Scientist: How does a binder grip a surface where greasy leucine, isoleucine and tyrosine side chains lie among charged arginines and glutamates? That is the problem this site on an MPN domain-containing protein poses for a 68-residue minibinder.

The target is: MQNTTPECLVNLTLEARILQEVIEHAKAAYPNEGCGLVSGTRFIPMPNIAQRASEFEMDPAELIKALRELRTEGEELVAIYHSHPHGPLRPSKTDIERAYYPEAAHLIVSLAELEHPRVAAFRIANGETLEIELRAIV

The starting binder is: MADFKIESKKESLYLSKDETDDEIEEELVEFDSKNGSMSPYTLYRIEDGKEVDVSESLPKMIDIIFDR

Backbone model:
């Protein structure tokens, strides 16, 4: 009866093509933050309309349209992606305070070393974070 | 009469199940534009004048509203 494993301890598995598209989007957005949605089948890049380079905000029209499309196609939103052009490979305090998608993983791309992008996945809920295993499949 | 209410910290948006999908999308886009990124929203279903909290997740709200 004893359960010591948190329910939010889950891996995030993505096709390698999707992960590559995310990384390339982050590089193309540099030095601004890139952002977007990830389903089980595809990456949906989103325009970042934030006025500061250290923030991201997805365009409302594109966001609502994408969420409707995912619903219509029967696809599940599995992750929200954004990049840190100069920041570390983990959520910032602001990222944690603004994380209102508890059922999705947060996929972060760090471009602190532009030639060697690093990627990690997290669950963010109730002001807390948990790094989860990111698995790329072919 | 309204069938749903979406509430942010600043304001509320009321929706009717009789509106078209496109009308609802336009209202949601405008609401999200005015209330900024990352504001928590609460979706209520309105039944017989009573508001019932049914979601605080935008993707789930989309599912509920468009499955009306």
């Amino acid at each position: 009866m004893q359960n010591t494993t948190p329910e939010c301890l889950v891996n995030l598995t993505l096709e390698a093509r999707i992960l590559q598209e995310v990384i390339e989007h982050a590089k193309a957005a540099y030095p601004n933050e890139g952002c977007g949605l990830v389903s089980g089948t595809r990456f949906i890049p989103m325009p970042n309309i934030a006025q500061r380079a250290s923030e991201f905000e997805m365009d409302p029209a594109e966001l609502i349209k994408a969420l409707r499309e995912l619903r219509t196609e029967g696809e599940e939103l599995v992750a929200i992606y954004h990049s840190h052009p100069h920041g570390p490979l983990r959520p910032s305090k602001t990222d944690i305070e603004r994380a209102y998608y508890p059922e999705a993983a947060h996929l972060i791309v760090s471009l602190a070393e532009l030639e060697h992008p690093r990627v990690a996945a997290f669950r963010i809920a109730n002001g807390e974070t948990l790094e989860i295993e990111l698995r790329a499949i072919v | 009469m309204a069938d749903f209410k979406i509430e942010s910290k600043k304001e509320s948006l009321y929706l009717s199940k009789d509106e078209t999908d496109d009308e609802i999308e336009e209202e949601l886009v405008e609401f999200d534009s005015k209330n900024g990124s990352m504001s928590p929203y609460t979706l209520y279903r309105i039944e017989d004048g009573k508001e019932v909290d049914v979601s605080e997740s935008l993707p789930k709200m989309i599912d509920i509203i468009f499955d009306r």

Colleague: All structures and binding effects here are computed estimates, untested by experiment. The binder starts with two helices against a target helix carrying Ile64, Leu67, Arg68 and Arg71, while its loops reach target Tyr100 and Glu103. Each design mutates the best binder so far, the parent sequence, and is compared with it.

Scientist: Is binding enhanced by D22S+G36Y+L58N?

Colleague: No, it is predicted to be greatly diminished. In the parent, Asp22 in the first helix pairs with target Arg68, loop residue Gly36 grazes target Glu57, and Leu58 in the second helix nestles against target Leu63, Ile64, Leu67 and Tyr101. A polar asparagine may suit that greasy patch poorly, but the mutant cannot be placed reliably, and no single mutation can be blamed.

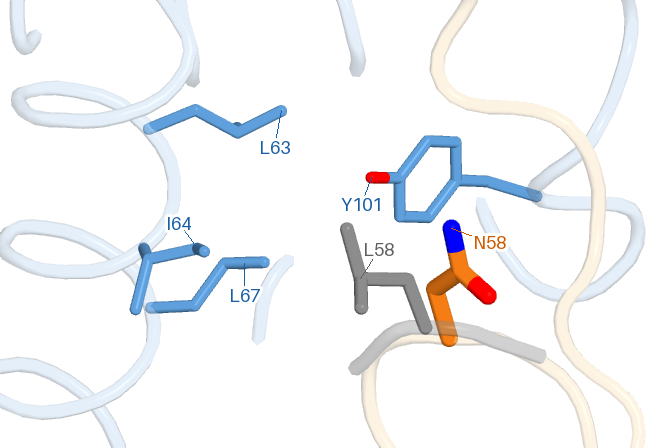
L58N is shown with target Leu63, Ile64, Leu67 and Tyr101, the old side chain gray, the new one orange and the target residues blue. These views use one predicted model apiece and draw its polar contacts as dashes; some don't hold up in repeat predictions, and the text doesn't count them.

Scientist: Is M38D+I62Y tolerated without loss of affinity?

Colleague: No, predicted affinity falls sharply. The parent's loop residue Met38 lies against target Arg98 and Tyr100, and its helical Ile62 against target Ile64, Leu67 and Arg68. Aspartate may sacrifice nonpolar contact and tyrosine may crowd the helices, though there is no dependable model of this complex to check.

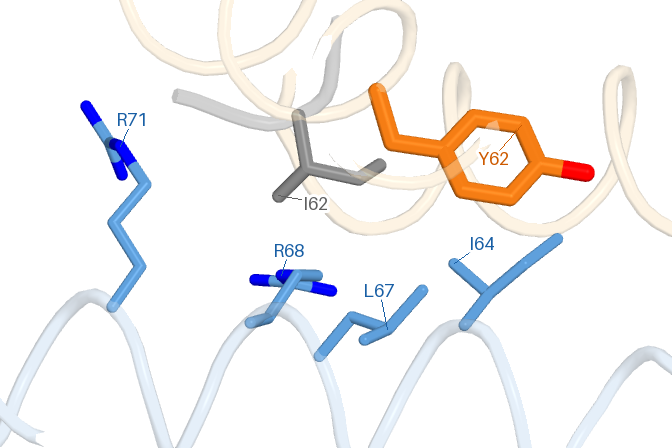
I62Y is shown with target Ile64, Leu67, Arg68 and Arg71.

Scientist: I'm curious whether D63N leaves the target bound more firmly than the parent sequence does.

Colleague: Yes, more firmly in the prediction, so it becomes the parent. Both side chains rest against target Arg71 from the binder's second helix. Removing a negative charge beside arginine is not an obvious gain, and the contacts don't explain it.

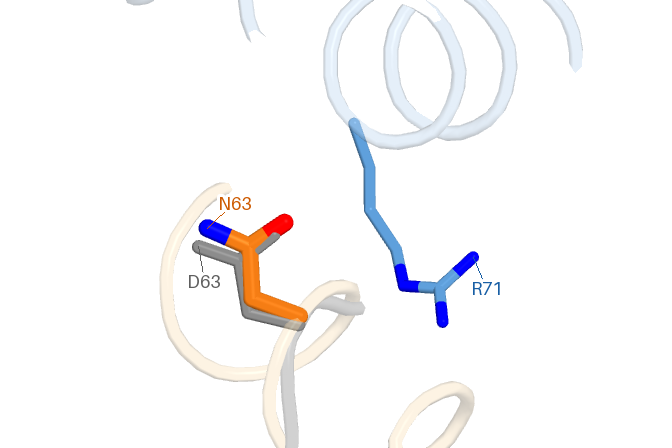
D63N is shown beside target Arg71.

Scientist: Would you keep D32A+K34E+S37T or drop it?

Colleague: Keep it; predicted binding improves greatly. In the binder's loop, Ser37 has no lasting contact, whereas Thr37 makes backbone hydrogen bonds with target Glu57 and Tyr101, and further hydrogen bonds to Glu57 and the backbone of target Met58. It also fits against target Pro60 and Leu63. In the first helix, Ala32 largely gives up aspartate's contact with target Pro60, and position 34 stays unengaged. Threonine's extra methyl group plausibly seats the loop, but its effect isn't isolated. All three mutations carry forward.

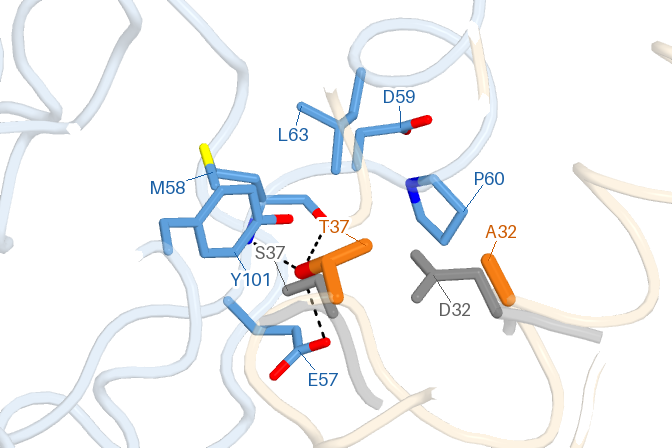
S37T and D32A are shown with target Glu57, Met58, Asp59, Pro60, Leu63 and Tyr101.

Scientist: Before I put S12D on the order sheet, does it hurt binding?

Colleague: No, it's predicted to be essentially neutral. Neither residue at this strand position holds a contact with the target, which probably explains the indifference. The parent keeps Ser12.

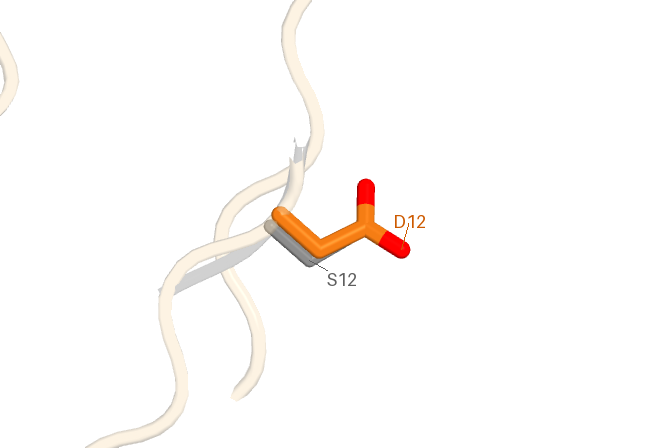
S12D is shown, with no target residue near enough to draw.

Scientist: Does T42I+S55A enhance binding?

Colleague: Yes, modeled binding is enhanced, and both mutations join the parent. These strand positions make no persistent target contact before or after. Elsewhere, binder Pro59 replaces binder Lys60 against target Glu103. The less polar side chains might adjust the binder's own packing, but the contacts leave the cause unsettled.

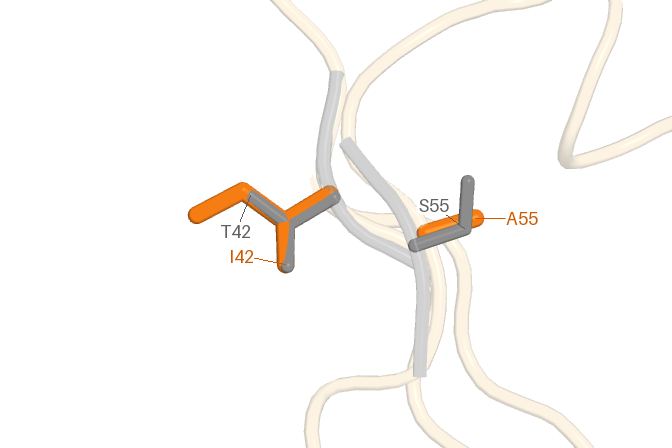
T42I and S55A are shown, with no target residue near enough to draw.

Scientist: Is V29F+P40V+F66Q tolerated without loss of affinity?

Colleague: No, much of the predicted affinity is lost. In the first helix, Val29 touches target Ala61 and Ile64, while Phe29 meets target Pro60 and Ala61. Val40 preserves the loop's contact with target Tyr100. In the second helix, Gln66 still lies against target Arg68 and Arg71 and adds hydrogen bonds to target Arg68 and Thr72. Those bonds may be poor compensation for an aromatic face against arginines, though bulk at binder position 29 could also be responsible.

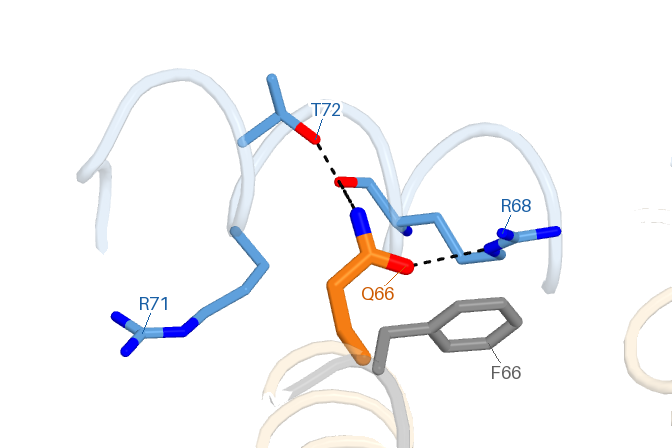
F66Q is shown with target Arg68, Arg71 and Thr72.

Scientist: I'd value your insight on M38I. Is the target held more firmly?

Colleague: No, less firmly, by prediction. Binder Met38 now lies against target Phe56, Arg98 and Tyr101. Isoleucine keeps those partners and adds target Met58, but binder Thr37 loses its packing against that same methionine. A branched side chain may disturb a loop that flexible methionine fits.

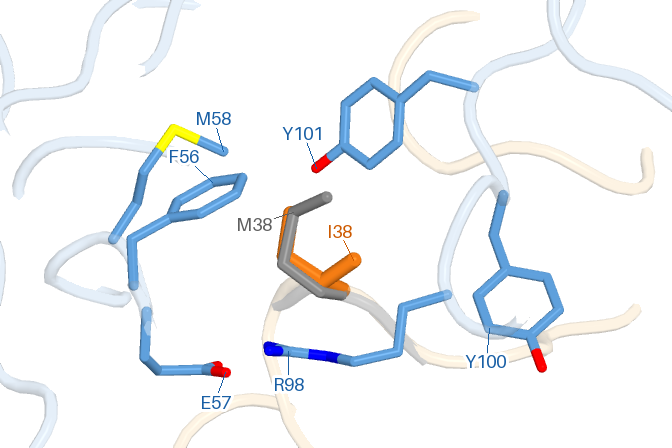
M38I is shown with target Phe56, Met58, Arg98 and Tyr101 among its neighbors.

Scientist: Should I keep or drop S39V+E56L?

Colleague: Either way; computed binding hardly shifts, and the parent stands. Both loop positions only brush target Tyr100, before and after, so the added nonpolar surface probably finds little to cover. Binder Thr37 loses its packing on target Met58 here too, so that loss alone is unlikely to explain the M38I result.

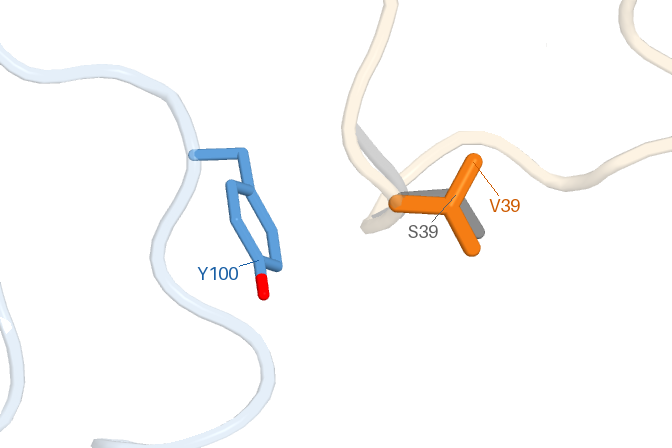
S39V is shown near target Tyr100.

Scientist: Before I order L28I, does it hurt binding?

Colleague: No, it's expected to be about neutral. This first-helix position goes from skimming target Ile64 to resting against it, but the closer contact brings no evident benefit. Leu28 stays.

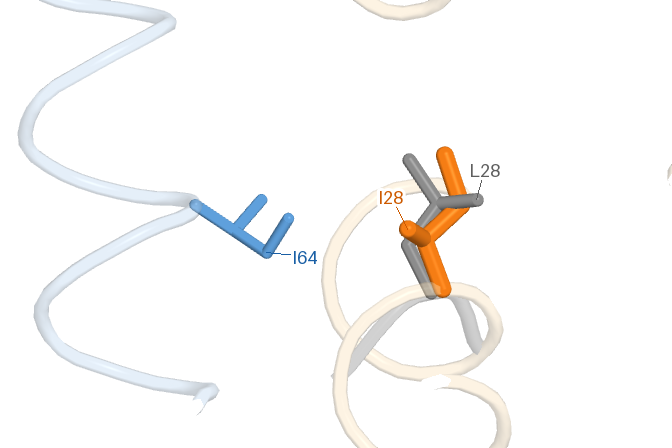
L28I is shown beside target Ile64.

Scientist: Is binding enhanced by T37I+P40L?

Colleague: No, it is diminished in the prediction. Binder Ile37 retains the backbone hydrogen bonds and the packing against target Met58, Pro60 and Leu63. Lacking a hydroxyl, however, it loses threonine's side-chain bonds to target Glu57 and the Met58 backbone. That seems the likely cost, although binder Leu40, which touches target Tyr100 as proline does, may contribute.

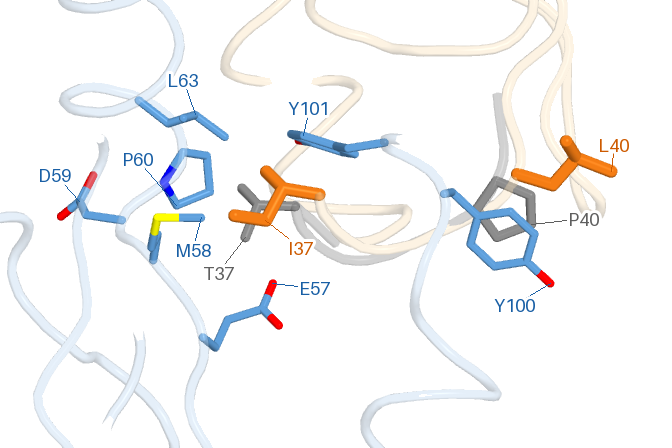
T37I and P40L are shown with target residues including Glu57, Met58, Pro60, Leu63 and Tyr100.

Scientist: Can the binder take G36K+T37F without losing affinity?

Colleague: No, the predicted loss is large. Binder Lys36, like glycine, only grazes target Glu57. Phe37 gives up all of threonine's hydrogen bonds and packing partners and leans on target Arg98 instead, while binder Met38 leaves target Phe56. The ring is probably too big for threonine's niche, though replacing a flexible glycine could also strain the loop.

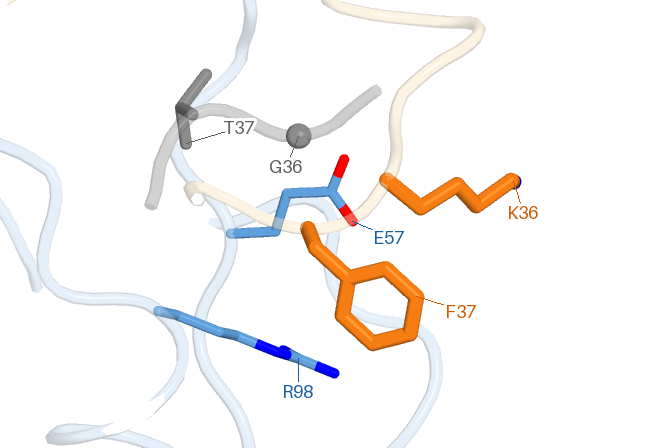
T37F and G36K are shown with target Glu57 and Arg98, the old binder overlaid on the new pose.

Scientist: I wonder whether L28S+I62M holds the target more firmly.

Colleague: No, about as firmly in the model, so the parent is unchanged. Binder Ser28 touches target Ile64. Met62 keeps isoleucine's contact with target Leu67 and trades target Arg68 for Ile64. Binder Asp21 loses its salt bridge to that arginine, while binder Phe66 gains contact with target Ile64. Gains and losses may cancel, with pliable methionine still covering the greasy patch.

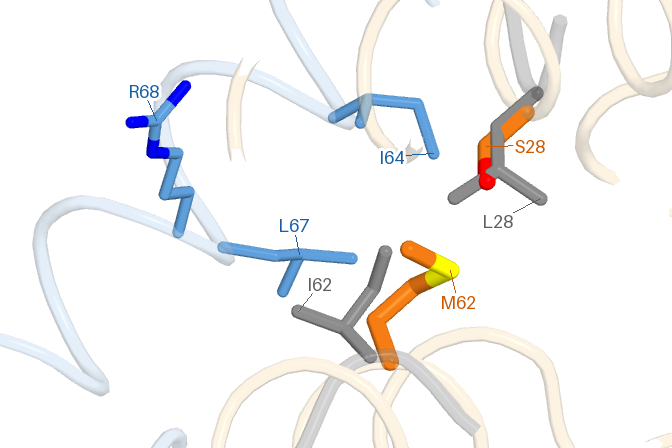
I62M and L28S are shown with target Ile64, Leu67 and Arg68.

Scientist: Would you keep D22W+V29W+T37W?

Colleague: Drop it; predicted binding suffers badly. The parent's Asp22 now only skims target Arg68, but its Val29 sits against target Ala61 and Ile64, and its Thr37 hydrogen-bonds to the target's loops. Tryptophans may overfill those spaces, although no trustworthy bound arrangement emerges to show which matters.

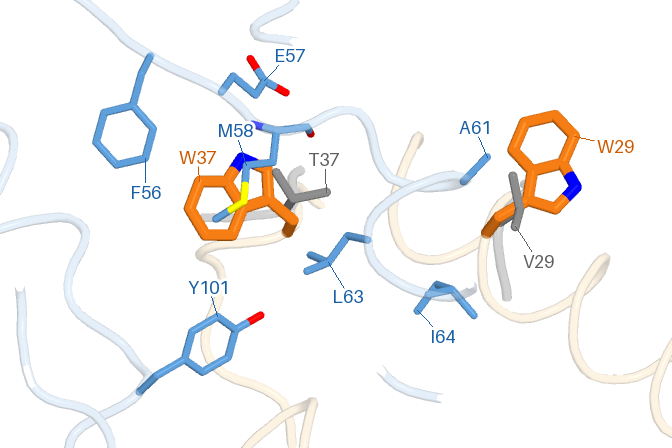
T37W and V29W are shown with target residues including Glu57, Met58, Ala61, Ile64 and Tyr101.

Scientist: Before S57R goes on the order sheet, does it hurt binding?

Colleague: Yes, modeled binding suffers greatly. Ser57, in a binder loop, hydrogen-bonds to target Glu103. Arginine might seem a natural partner for glutamate, but it lies against target Pro102 and forms no salt bridge. The hydrogen bond disappears, as does binder Pro59's contact with target Glu103, suggesting that reach and geometry matter more here than opposite charge.

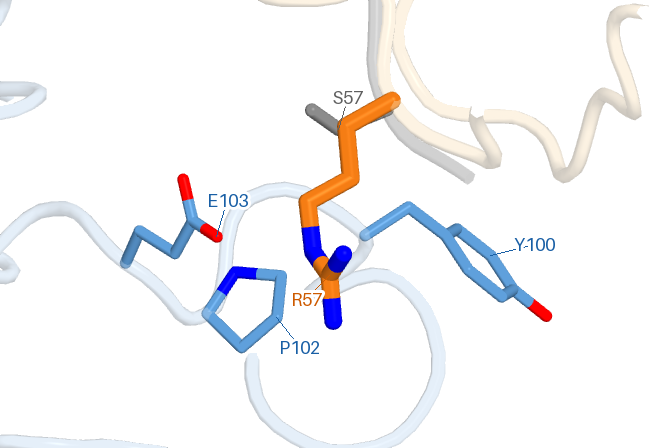
S57R is shown with target Tyr100, Pro102 and Glu103.

Scientist: Is binding enhanced by V29K?

Colleague: No, it is predicted to be essentially unaltered, and Val29 stays. Lysine keeps valine's contacts with target Ala61 and Ile64, presumably using its hydrocarbon stem while the charged tip stays in water.

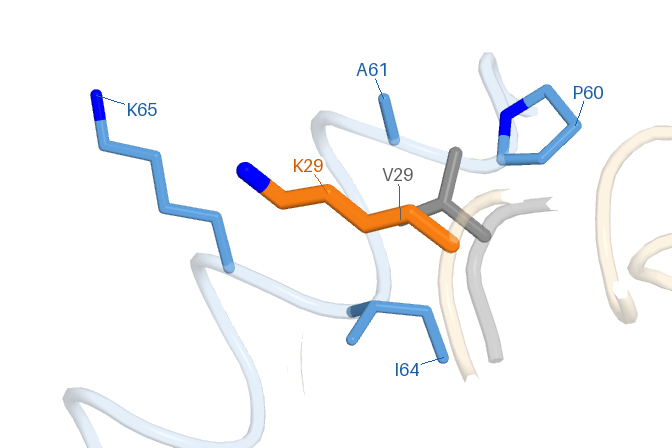
V29K is shown with target Pro60, Ala61, Ile64 and Lys65.

Scientist: Is V29F+F66K tolerated without loss of affinity?

Colleague: No, computed affinity drops steeply. Binder Phe29 keeps target Ala61 but loses Ile64. Binder Lys66 still touches target Arg71, but replaces the ring's packing on target Arg68 with a nearby positive charge, which probably repels it. Both designs that replace Phe66 also carry V29F, so the two effects can't be separated.

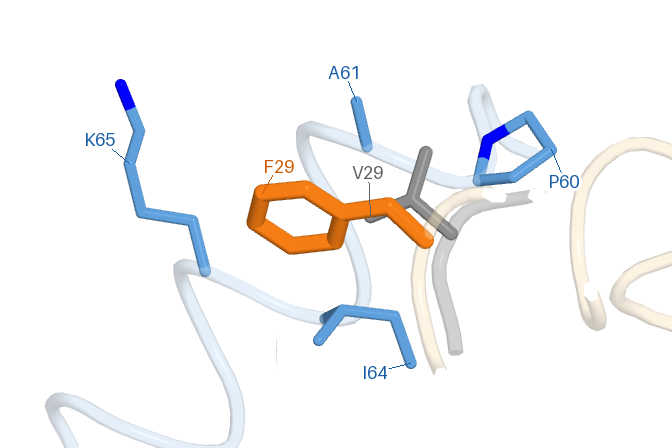
V29F is shown with target Pro60, Ala61, Ile64 and Lys65.

Scientist: Which design comes out best overall?

Colleague: The one carrying D32A+K34E+S37T+T42I+S55A+D63N. It is predicted to bind far better than the start, and its interface is modeled with confidence.

Its sequence is: MADFKIESKKESLYLSKDETDDEIEEELVEFASENGTMSPYILYRIEDGKEVDVAESLPKMINIIFDR

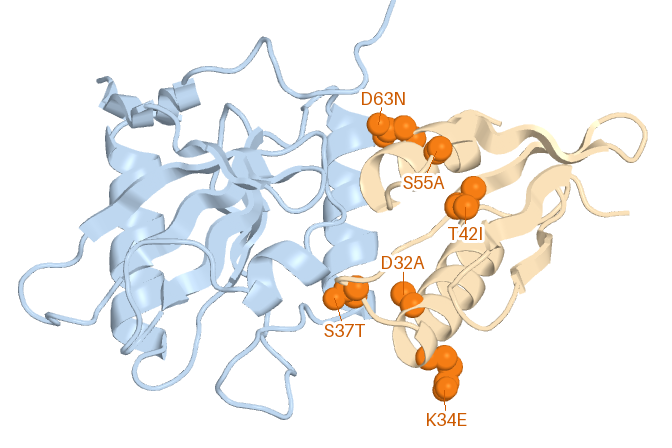
The whole final complex is shown with the target pale blue, the binder pale orange and side chains that differ from the start as orange spheres.

Scientist: So what does this target want from a binder?

Colleague: In the binder's loops, the predictions favor a close fit. Thr37 offers both a hydroxyl for target Glu57 and Met58 and a compact surface for target Pro60 and Leu63, although it only ever changes alongside other residues. Single mutations support flexible Met38 over isoleucine against target Phe56, Arg98 and Tyr101, and short Ser57 over arginine at target Glu103.

On the helices, the favored design uses nonpolar Val29, Leu58, Pro59 and Ile62 to cover the target's patch around Ile64, Leu67 and Tyr101, with lysine tolerated at 29 and methionine apparently so at 62. It meets target Arg68 and Arg71 with aromatic Phe66 and acidic Asp21, Glu25 and Asp67, yet neutral asparagine is preferred at binder position 63. Ile42 and Ala55 help as a pair without steady target contact.

The predictions disfavor designs with large rings at binder positions 29, 37 or 62, no hydroxyl at 37, or polar replacements at 38, 58 or 66, especially a positive charge beside target Arg68. Those warnings come from combined mutations, so each is a likely hazard whose individual cost is unknown.